Designing a minibinder against a Lachnospiraceae GerMN domain-containing protein

The target, a GerMN domain-containing protein: MNKKIVLLIYCSTLLALAGCEQKESVQEFQQENEIVQQESLNENSEVKEEAVAVYVYKIDTHSGERITEVKECEELNEAVVWELLKDAEIVPKESSVLAFEEKGNRLELDVDVAFGDWLRSFGTTGEREIISCVVNTYLDAYKAEEIKLTEEGQVLCTGHAEYAEYLRKFE

The starting binder, 65 residues long: QNQIFFKDGSFYINGIPFKNPFAAFYYEILLHKLEKAQKSGDKKEVKELLKRLEEYERRFGKKSQ

Backbone model:
């Protein structure tokens, strides 16, 4: 049974990442930008020691509604946020963040193949919700406007989309 | 492998219609957990997940939802 969900005018504009048309033209360009961006982030990387509140985007398993849960953390870093997303069942326990860069109002998050395989195992709806929860949680935690996701340093691709561009917070 | 499609305003997962897309998403999560538990032979977890799946089908997988 290899039929994929095809659908839906009504909700499917979620693939605003029609950046599929852009990925081919910018693949090499993005790789160069990532290298430069990584060097820039190394200069601004500092650990904050004050308690932090992180609003984790998840599904309330009882009501079936999208919610946020506030979690207090001793420090804010990309691995802490990823662990909170594991606890919320949005990302798999075996997955991890490979790299993270904070560049002004933009974030870059590189994740491992365990996340990519998890994402690819869902239909269009599940994929959208996973991406939305990851994106919104990180953007809120870092008070950023846009985030780019990569898998093992490469463009994150699924059967439904290619995530080659910076994503804004989902509604 | 799970069969997932959208038809007539509902998200079908293995033949069960869900009108609530967030509930459909969590149902997919439970199915993934079930597959993992079955492969690892964790009989207690399998039994618990089957209960959670059945409850979710009953609550959110009805025709009116």
């Amino acid at each position: 049974m290899n039929k994929k969900i095809v659908l839906l005018i009504y909700c499917s504009t979620l693939l605003a990442l029609a950046g599929c048309e852009q990925k081919e033209s910018v693949q090499e360009f993005q790789q160069e930008n990532e290298i430069v961006q990584q060097e820039s982030l190394n200069e601004n990387s500092e650990v904050k020691e004050e308690a932090v509140a992180v609003y984790v985007y998840k599904i309330d398993t009882h009501s079936g509604e999208r919610i946020t849960e506030v979690k207090e953390c001793e420090e804010l870093n990309e691995a802490v946020v990823w662990e909170l997303l594991k606890d919320a069942e949005i990302v798999p326990k075996e997955s991890s963040v490979l790299a993270f860069e904070e560049k002004g109002n933009r974030l870059e998050l590189d994740v491992d193949v365990a996340f990519g395989d998890w994402l690819r195992s869902f239909g269009t709806t599940g994929e959208r919700e996973i991406i939305s929860c990851v994106v919104n949680t990180y953007l809120d935690a870092y008070k950023a406007e846009e985030i780019k996701l990569t898998e093992e340093g490469q463009v994150l691709c699924t059967g439904h989309a290619e995530y080659a561009e910076y994503l804004r917070k989902f509604e | 492998q799970n069969q997932i499609f959208f038809k007539d305003g509902s998200f079908y997962i293995n033949g069960i219609p869900f009108k609530n897309p967030f509930a459909a998403f969590y149902y997919e999560i439970l199915l993934h957990k079930l597959e993992k538990a079955q492969k690892s032979g964790d009989k207690k977890e399998v039994k618990e997940l089957l209960k959670r799946l059945e409850e979710y089908e009953r609550r959110f997988g009805k025709k009116s939802q």

The site on the target has a hydrophobic core formed by Ile59, Trp118, Phe122 and Ile130. Around it lie the charged Glu65, Arg66, Glu89, Lys93, Glu94 and Glu129, and a turn running from Thr61 to Gly64.

The binder lays its first helix across this surface, from Phe22 to Lys36. Its second helix reaches the target's turn through Tyr56, Arg59 and Phe60. All binding verdicts here are computed from predicted structures, not measured. Each trial is compared with the working design, the best binder so far, which is initially the starting sequence.

1. Predicted binding verdict for Phe22Met + Phe60Gly: worsened. Binder Phe22 originally rests against target Ile59, Glu65, Arg66 and Glu129, while binder Phe60 covers target Ser63 and Gly64. The variant cannot be placed reliably, so its contacts are unknown. Losing both rings plausibly costs packing, and glycine may loosen the second helix.

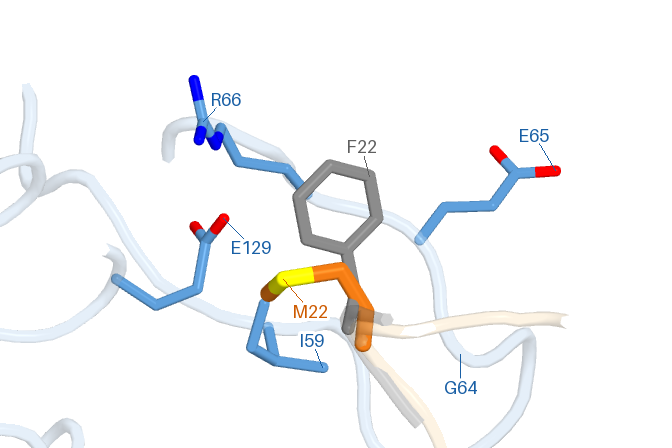
Phe22Met overlaid on the earlier pose, with the old side chain gray, the new one orange, and target Ile59, Glu65, Arg66 and Glu129 blue. Dashes in these pictures mark polar contacts in a single prediction; the text goes by what most predictions agree on, which may be fewer bonds.

2. The binder bearing Lys33Leu + Lys36Leu is predicted to engage the target far more tightly than the working design. The lysines, on the first helix, form salt bridges with target Glu89 and Glu94 respectively. Both leucines instead meet target Trp118, and Leu33 still touches Glu89, which now pairs with binder Arg52. Although a few contacts elsewhere disappear, covering the tryptophan is probably worth more than the old salt bridges. Both edits are carried forward.

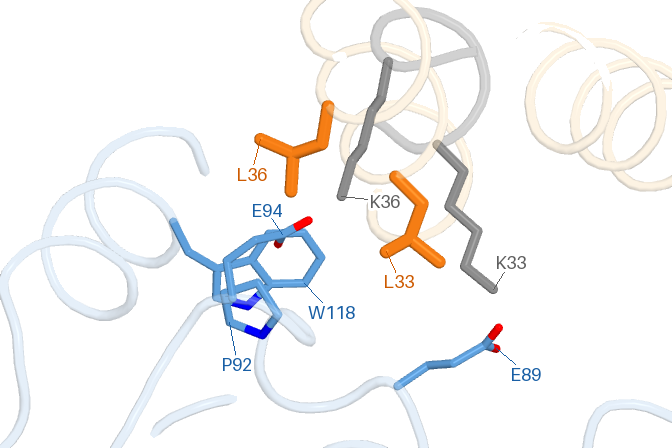
Lys33Leu + Lys36Leu beside target Glu89, Pro92, Glu94 and Trp118.

3. In this binder, Leu33Ala + Leu36Ala sharply reduces predicted binding. Ala33 only grazes target Trp118, and Ala36 makes no lasting contact. Binder Phe25 also loses target Phe122. Alanine suits a helix well, so the likely problem is reach: a methyl group cannot cover the tryptophan as leucine does.

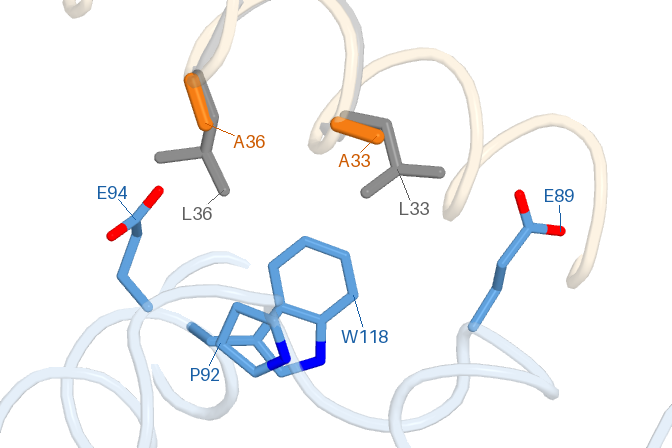
Leu33Ala + Leu36Ala beside target Glu89, Pro92, Glu94 and Trp118.

4. The Ala23Gly + Leu33Met variant is expected to associate much less readily than the working design. Before the edits, binder Ala23 brushes target Gly64, and Leu33 lies against target Glu89 and Trp118. Afterwards, no dependable bound arrangement emerges. Glycine may destabilize the first helix, and methionine is more flexible than leucine, but their effects cannot be separated.

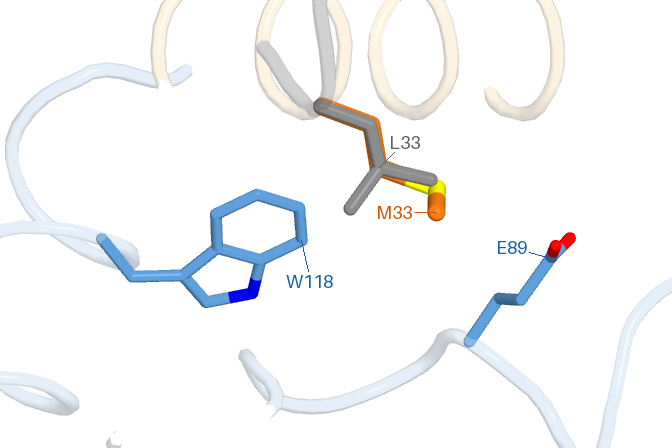
Leu33Met with target Glu89 and Trp118.

5. Introduced into this binder, Ala23Pro + His32Lys is a large setback for predicted binding. Binder His32 contacts target Trp118, Ser121 and Phe122 and hydrogen-bonds to Ser121, whereas Ala23 hardly reaches target Gly64. The variant's placement is uncertain. Proline might distort the binder's backbone near the target's turn, though this trial alone cannot tell us which edit matters.

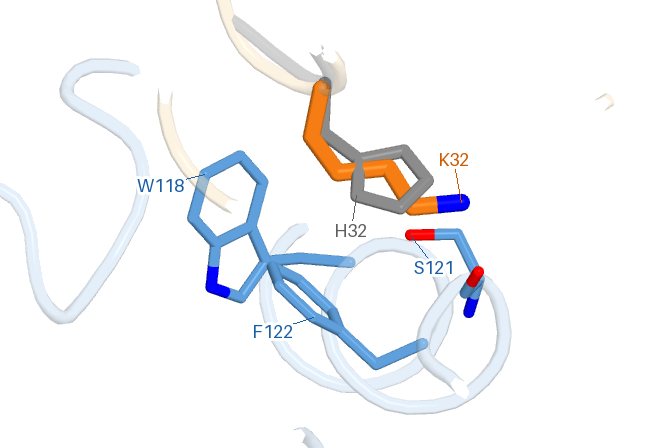
His32Lys overlaid on the earlier pose, with target Trp118, Ser121 and Phe122.

6. Predicted binding verdict for Phe25His + Phe60Ser: greatly worsened. Binder Phe25 sits centrally, among target Ile59, Phe122, Gly126, Glu129 and Ile130, and binder Phe60 lies over target Ser63 and Gly64. The new contacts cannot be assigned with confidence. Burying a polar histidine in largely nonpolar surroundings is probably costly, and serine offers little of the lost ring's surface.

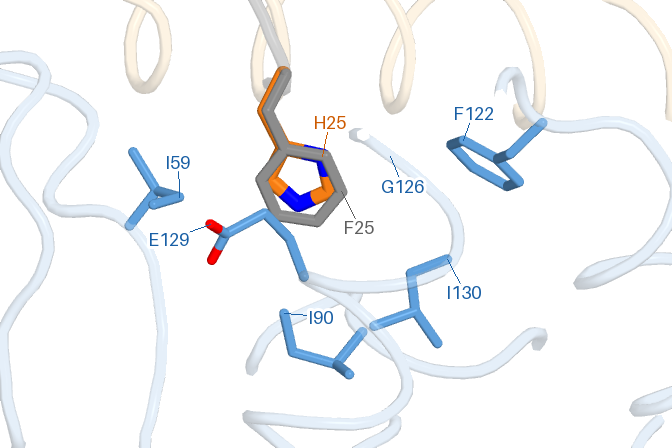
Phe25His overlaid on the earlier pose, among target Ile59, Ile90, Phe122, Gly126, Glu129 and Ile130.

7. With Ala23Thr + Arg52Lys, the binder is predicted to hold the target far less tightly. In the working design, Ala23 skims target Gly64, and Arg52 forms a salt bridge from the second helix to target Glu89. There is no trustworthy model of the new interface. Branched threonine may fit the helix poorly, or the shorter lysine may pair less well despite keeping the charge.

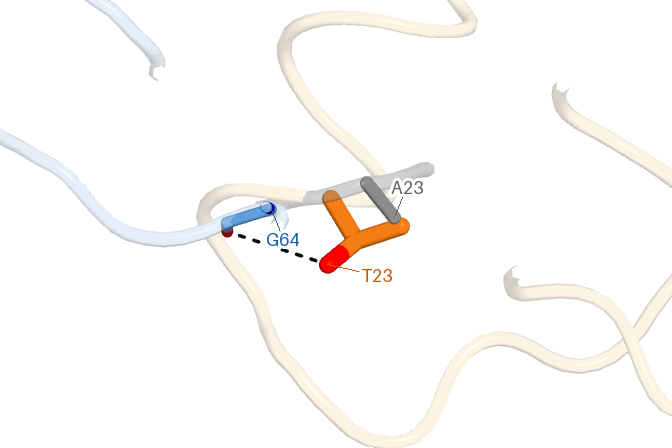
Ala23Thr next to target Gly64.

8. Here, Phe22Ser + Phe25Leu strongly reduces computed binding. Binder Ser22 touches target Ile59 and Glu65 but loses Arg66 and Glu129. Binder Leu25 keeps most of the old ring's neighbours, except target Ile130. Target Gly64 also exchanges its hydrogen bond with binder Asn20 for one with the backbone of binder Ala23. Shrinking both side chains probably leaves this region underfilled.

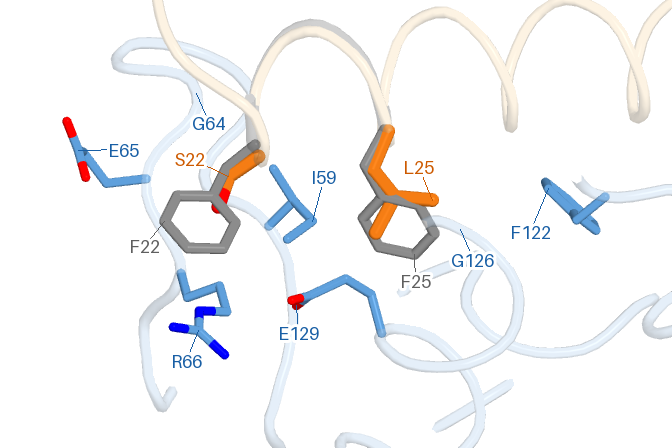
Phe22Ser + Phe25Leu among target Ile59, Glu65, Arg66, Phe122, Gly126 and Glu129.

9. The Glu28Gln + Leu33Met variant is predicted to associate far less readily than the working design. Binder Gln28 stays against target Phe122 but loses the hydrogen bond to the backbone of target Gly123. Met33 retains target Glu89 and Trp118. These modest changes do not explain so large a drop. Leu33Met also appears in trial 4, which casts suspicion on it without isolating it.

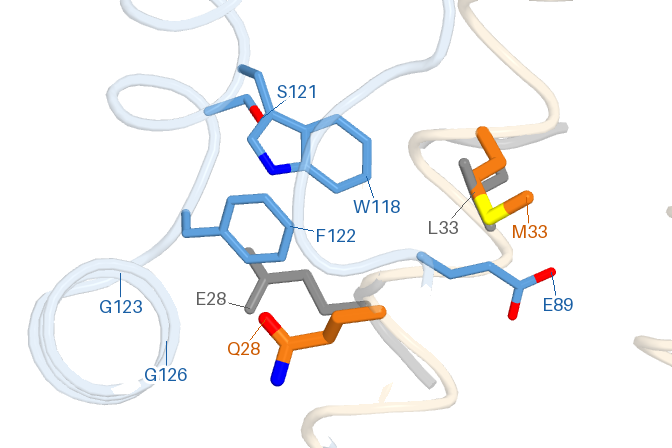
Glu28Gln + Leu33Met with target Glu89, Trp118, Phe122 and Gly123.

10. Asn20Asp + Leu33Ile is a major setback for modelled binding. Asn20, in a binder loop, hydrogen-bonds to the backbone of target Gly64. Aspartate lacks the amide donor and makes only glancing contact, and binder Phe60 also loses Gly64. Ile33 keeps target Glu89 and Trp118. The lost bond, a negative charge near target Glu65, or isoleucine's different branching could each contribute.

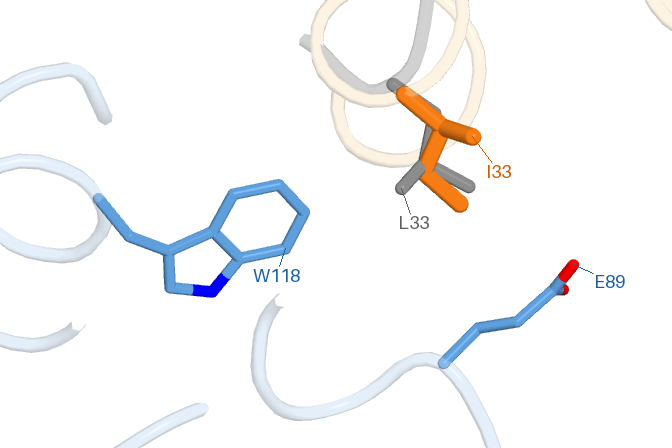
Leu33Ile with target Glu89 and Trp118.

11. Predicted binding verdict for Asn20Lys + Glu28Val: essentially steady. Binder Lys20 trades the bond to target Gly64 for one to the Ser63 backbone and a salt bridge with Glu65. Binder Val28 remains on target Phe122 without bonding to Gly123. Gains and losses may cancel, and neither original bond appears indispensable. The working design is unchanged.

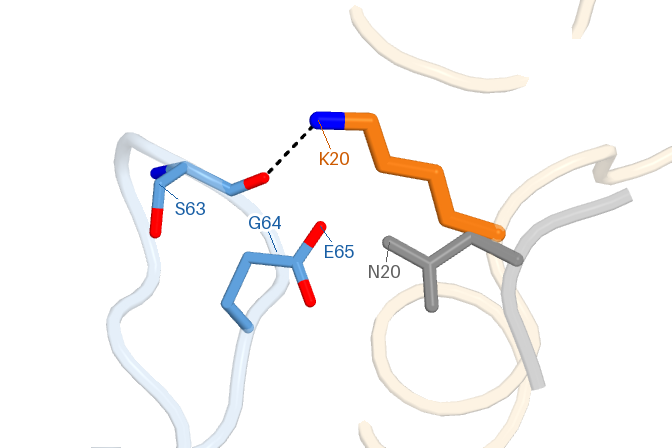
Asn20Lys beside target Ser63, Gly64 and Glu65.

12. The binder bearing Phe22Leu + Arg59Tyr is expected to engage the target much less tightly. Leu22 still reaches target Ile59, Arg66 and Glu129 and adds Glu65, so its contacts reveal no obvious defect, although a flat ring may fit better. Binder Arg59 lies against target His62 and hydrogen-bonds to its backbone, while tyrosine scarcely touches it. Losing that attachment is a plausible contributor.

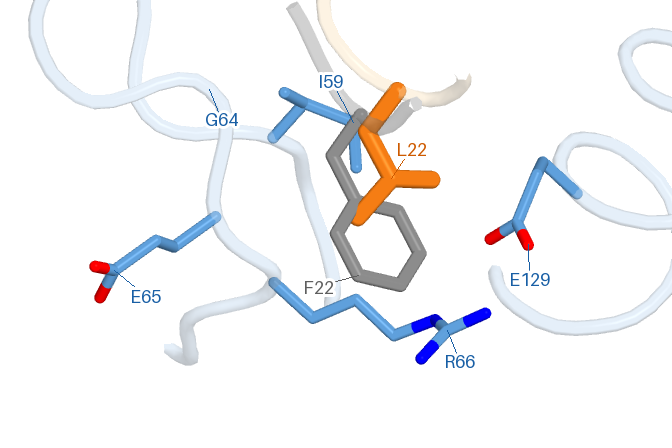
Phe22Leu among target Ile59, Glu65, Arg66 and Glu129.

13. In this binder, Phe22Tyr + Phe25Ile boosts predicted binding. Tyr22 preserves the aromatic packing, adds target Glu65 and hydrogen-bonds to target Arg66. Ile25 gives up target Phe122 and Ile130 but gains Thr125. Meanwhile, binder Ile29 picks up target Ile130, and binder Ile4 meets target Thr125. A hydroxyl-bearing ring seems to suit the charged rim while the centre repacks, but neither edit can be credited alone. Both join the working design.

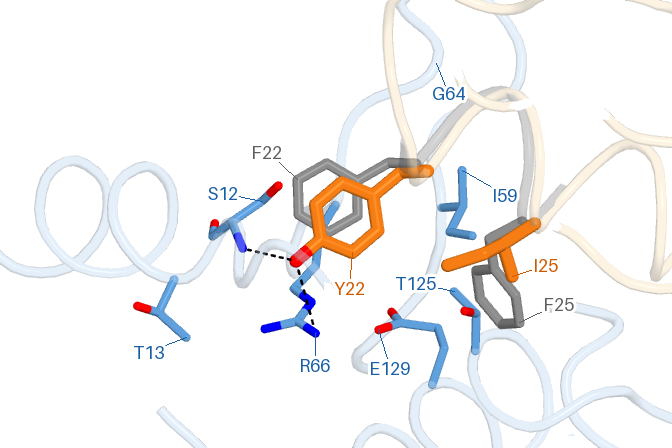
Phe22Tyr + Phe25Ile, with the old binder overlaid on the new pose, near target Ile59, Arg66, Thr125 and Glu129.

14. The His32Lys + Glu45Asp variant is predicted to associate about as readily as the working design. Binder Lys32 keeps target Trp118, Ser121 and Phe122, including the bond to the serine's backbone, but loses the bond to its side chain. On the second helix, the shorter Asp45 drops a salt bridge with target Lys93. This tolerance points toward proline as the problem in trial 5, although the background differs. Neither edit is kept.

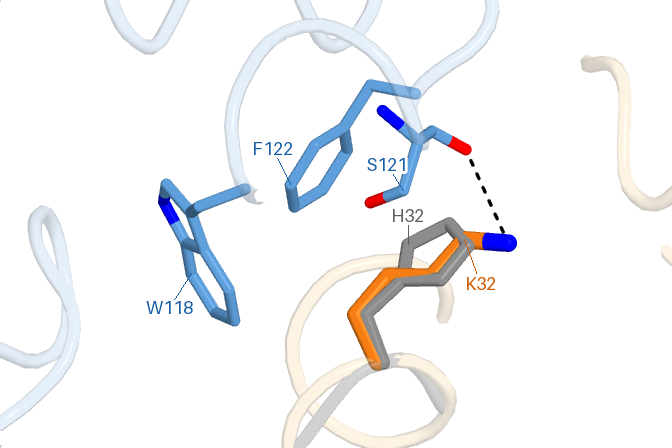
His32Lys, with the old binder overlaid on the new pose, against target Trp118, Ser121 and Phe122.

15. Introduced into this binder, Gln3Tyr + Ser40Arg is roughly neutral for computed binding. Binder loop residue Gln3 touches target Gly123, and tyrosine adds target Phe122. Binder Ser40 has no stable partner, whereas arginine pairs with target Glu94 but also approaches the positive Lys93. Attraction and repulsion may offset each other, and the edits are not carried forward.

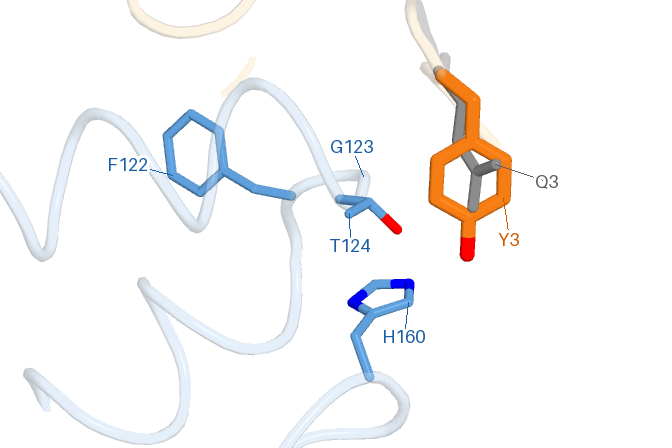
Gln3Tyr near target Phe122, Gly123, Thr124 and His160.

16. Predicted binding verdict for Asn20Ser + Glu45Asp: about steady. Binder Ser20 preserves the hydrogen bond to the backbone of target Gly64, presumably because its hydroxyl can replace the amide as a donor. Binder Asp45 again loses target Lys93, suggesting that this salt bridge contributes little. The working design stays as it is.

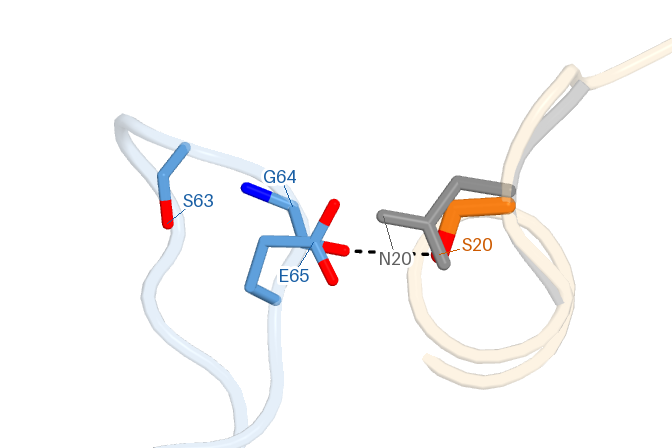
Asn20Ser beside target Ser63, Gly64 and Glu65.

17. The binder bearing Ile25Thr + Leu36Met is predicted to engage the target less tightly than the working design. Thr25 retains target Ile59, Gly126 and Glu129, but both it and binder Ile4 lose target Thr125. Met36 keeps target Trp118 and adds Glu94. A smaller, more polar residue at the centre is a likely cause, though methionine's flexibility may also count.

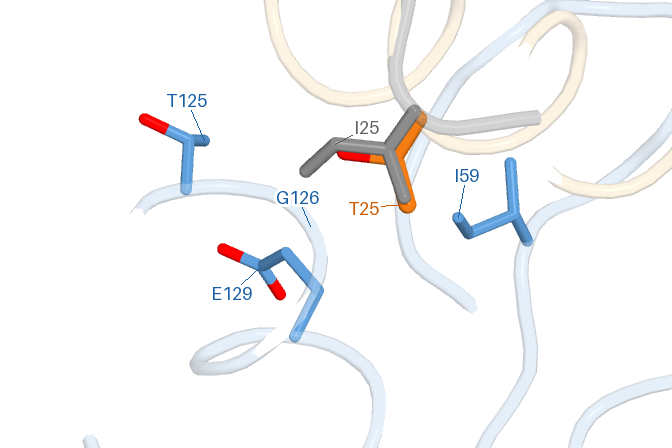
Ile25Thr, with the old binder overlaid on the new pose, among target Ile59, Thr125, Gly126 and Glu129.

The best design overall comes from trial 13 and carries Phe22Tyr + Phe25Ile + Lys33Leu + Lys36Leu. Its interface is modelled with confidence, and its predicted binding is far better than that of the starting binder.

The final sequence: QNQIFFKDGSFYINGIPFKNPYAAIYYEILLHLLELAQKSGDKKEVKELLKRLEEYERRFGKKSQ

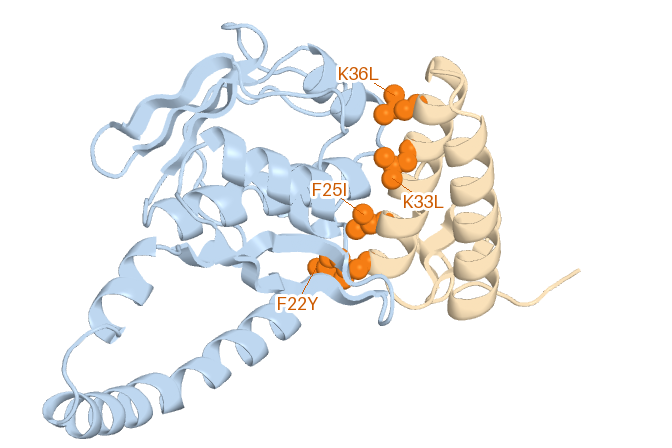
The whole final complex, with the target pale blue, the binder pale orange and the side chains that differ from the start as orange spheres.

For this target, the predictions favor a continuous hydrophobic face along the binder's first helix. Leucines at positions 33 and 36 cover target Trp118 and together give the largest gain. Binder Ile29 spans target Trp118, Phe122 and Ile130. Beside target Ile59, the favored pairing is an aromatic ring at binder position 22 with a substantial nonpolar residue at 25, and tyrosine with isoleucine is the best combination tried.

Around that face, the favored design holds the target's turn with binder Asn20, Arg59 and Phe60, and meets target Glu89 with binder Tyr26 and Arg52. Binder position 20 appears to accept other hydrogen-bond donors, position 32 accepts lysine, and positions 3, 40 and 45 tolerate the changes tried.

Because every trial pairs two edits, warnings about single binder residues remain inferences. The predictions argue against shortening or reshaping the two leucines, removing the rings at 22 and 60, making 25 polar, placing an acid at 20, or replacing Ala23, Arg52 or Arg59. They favor well-fitted nonpolar packing over additional salt bridges at the rim.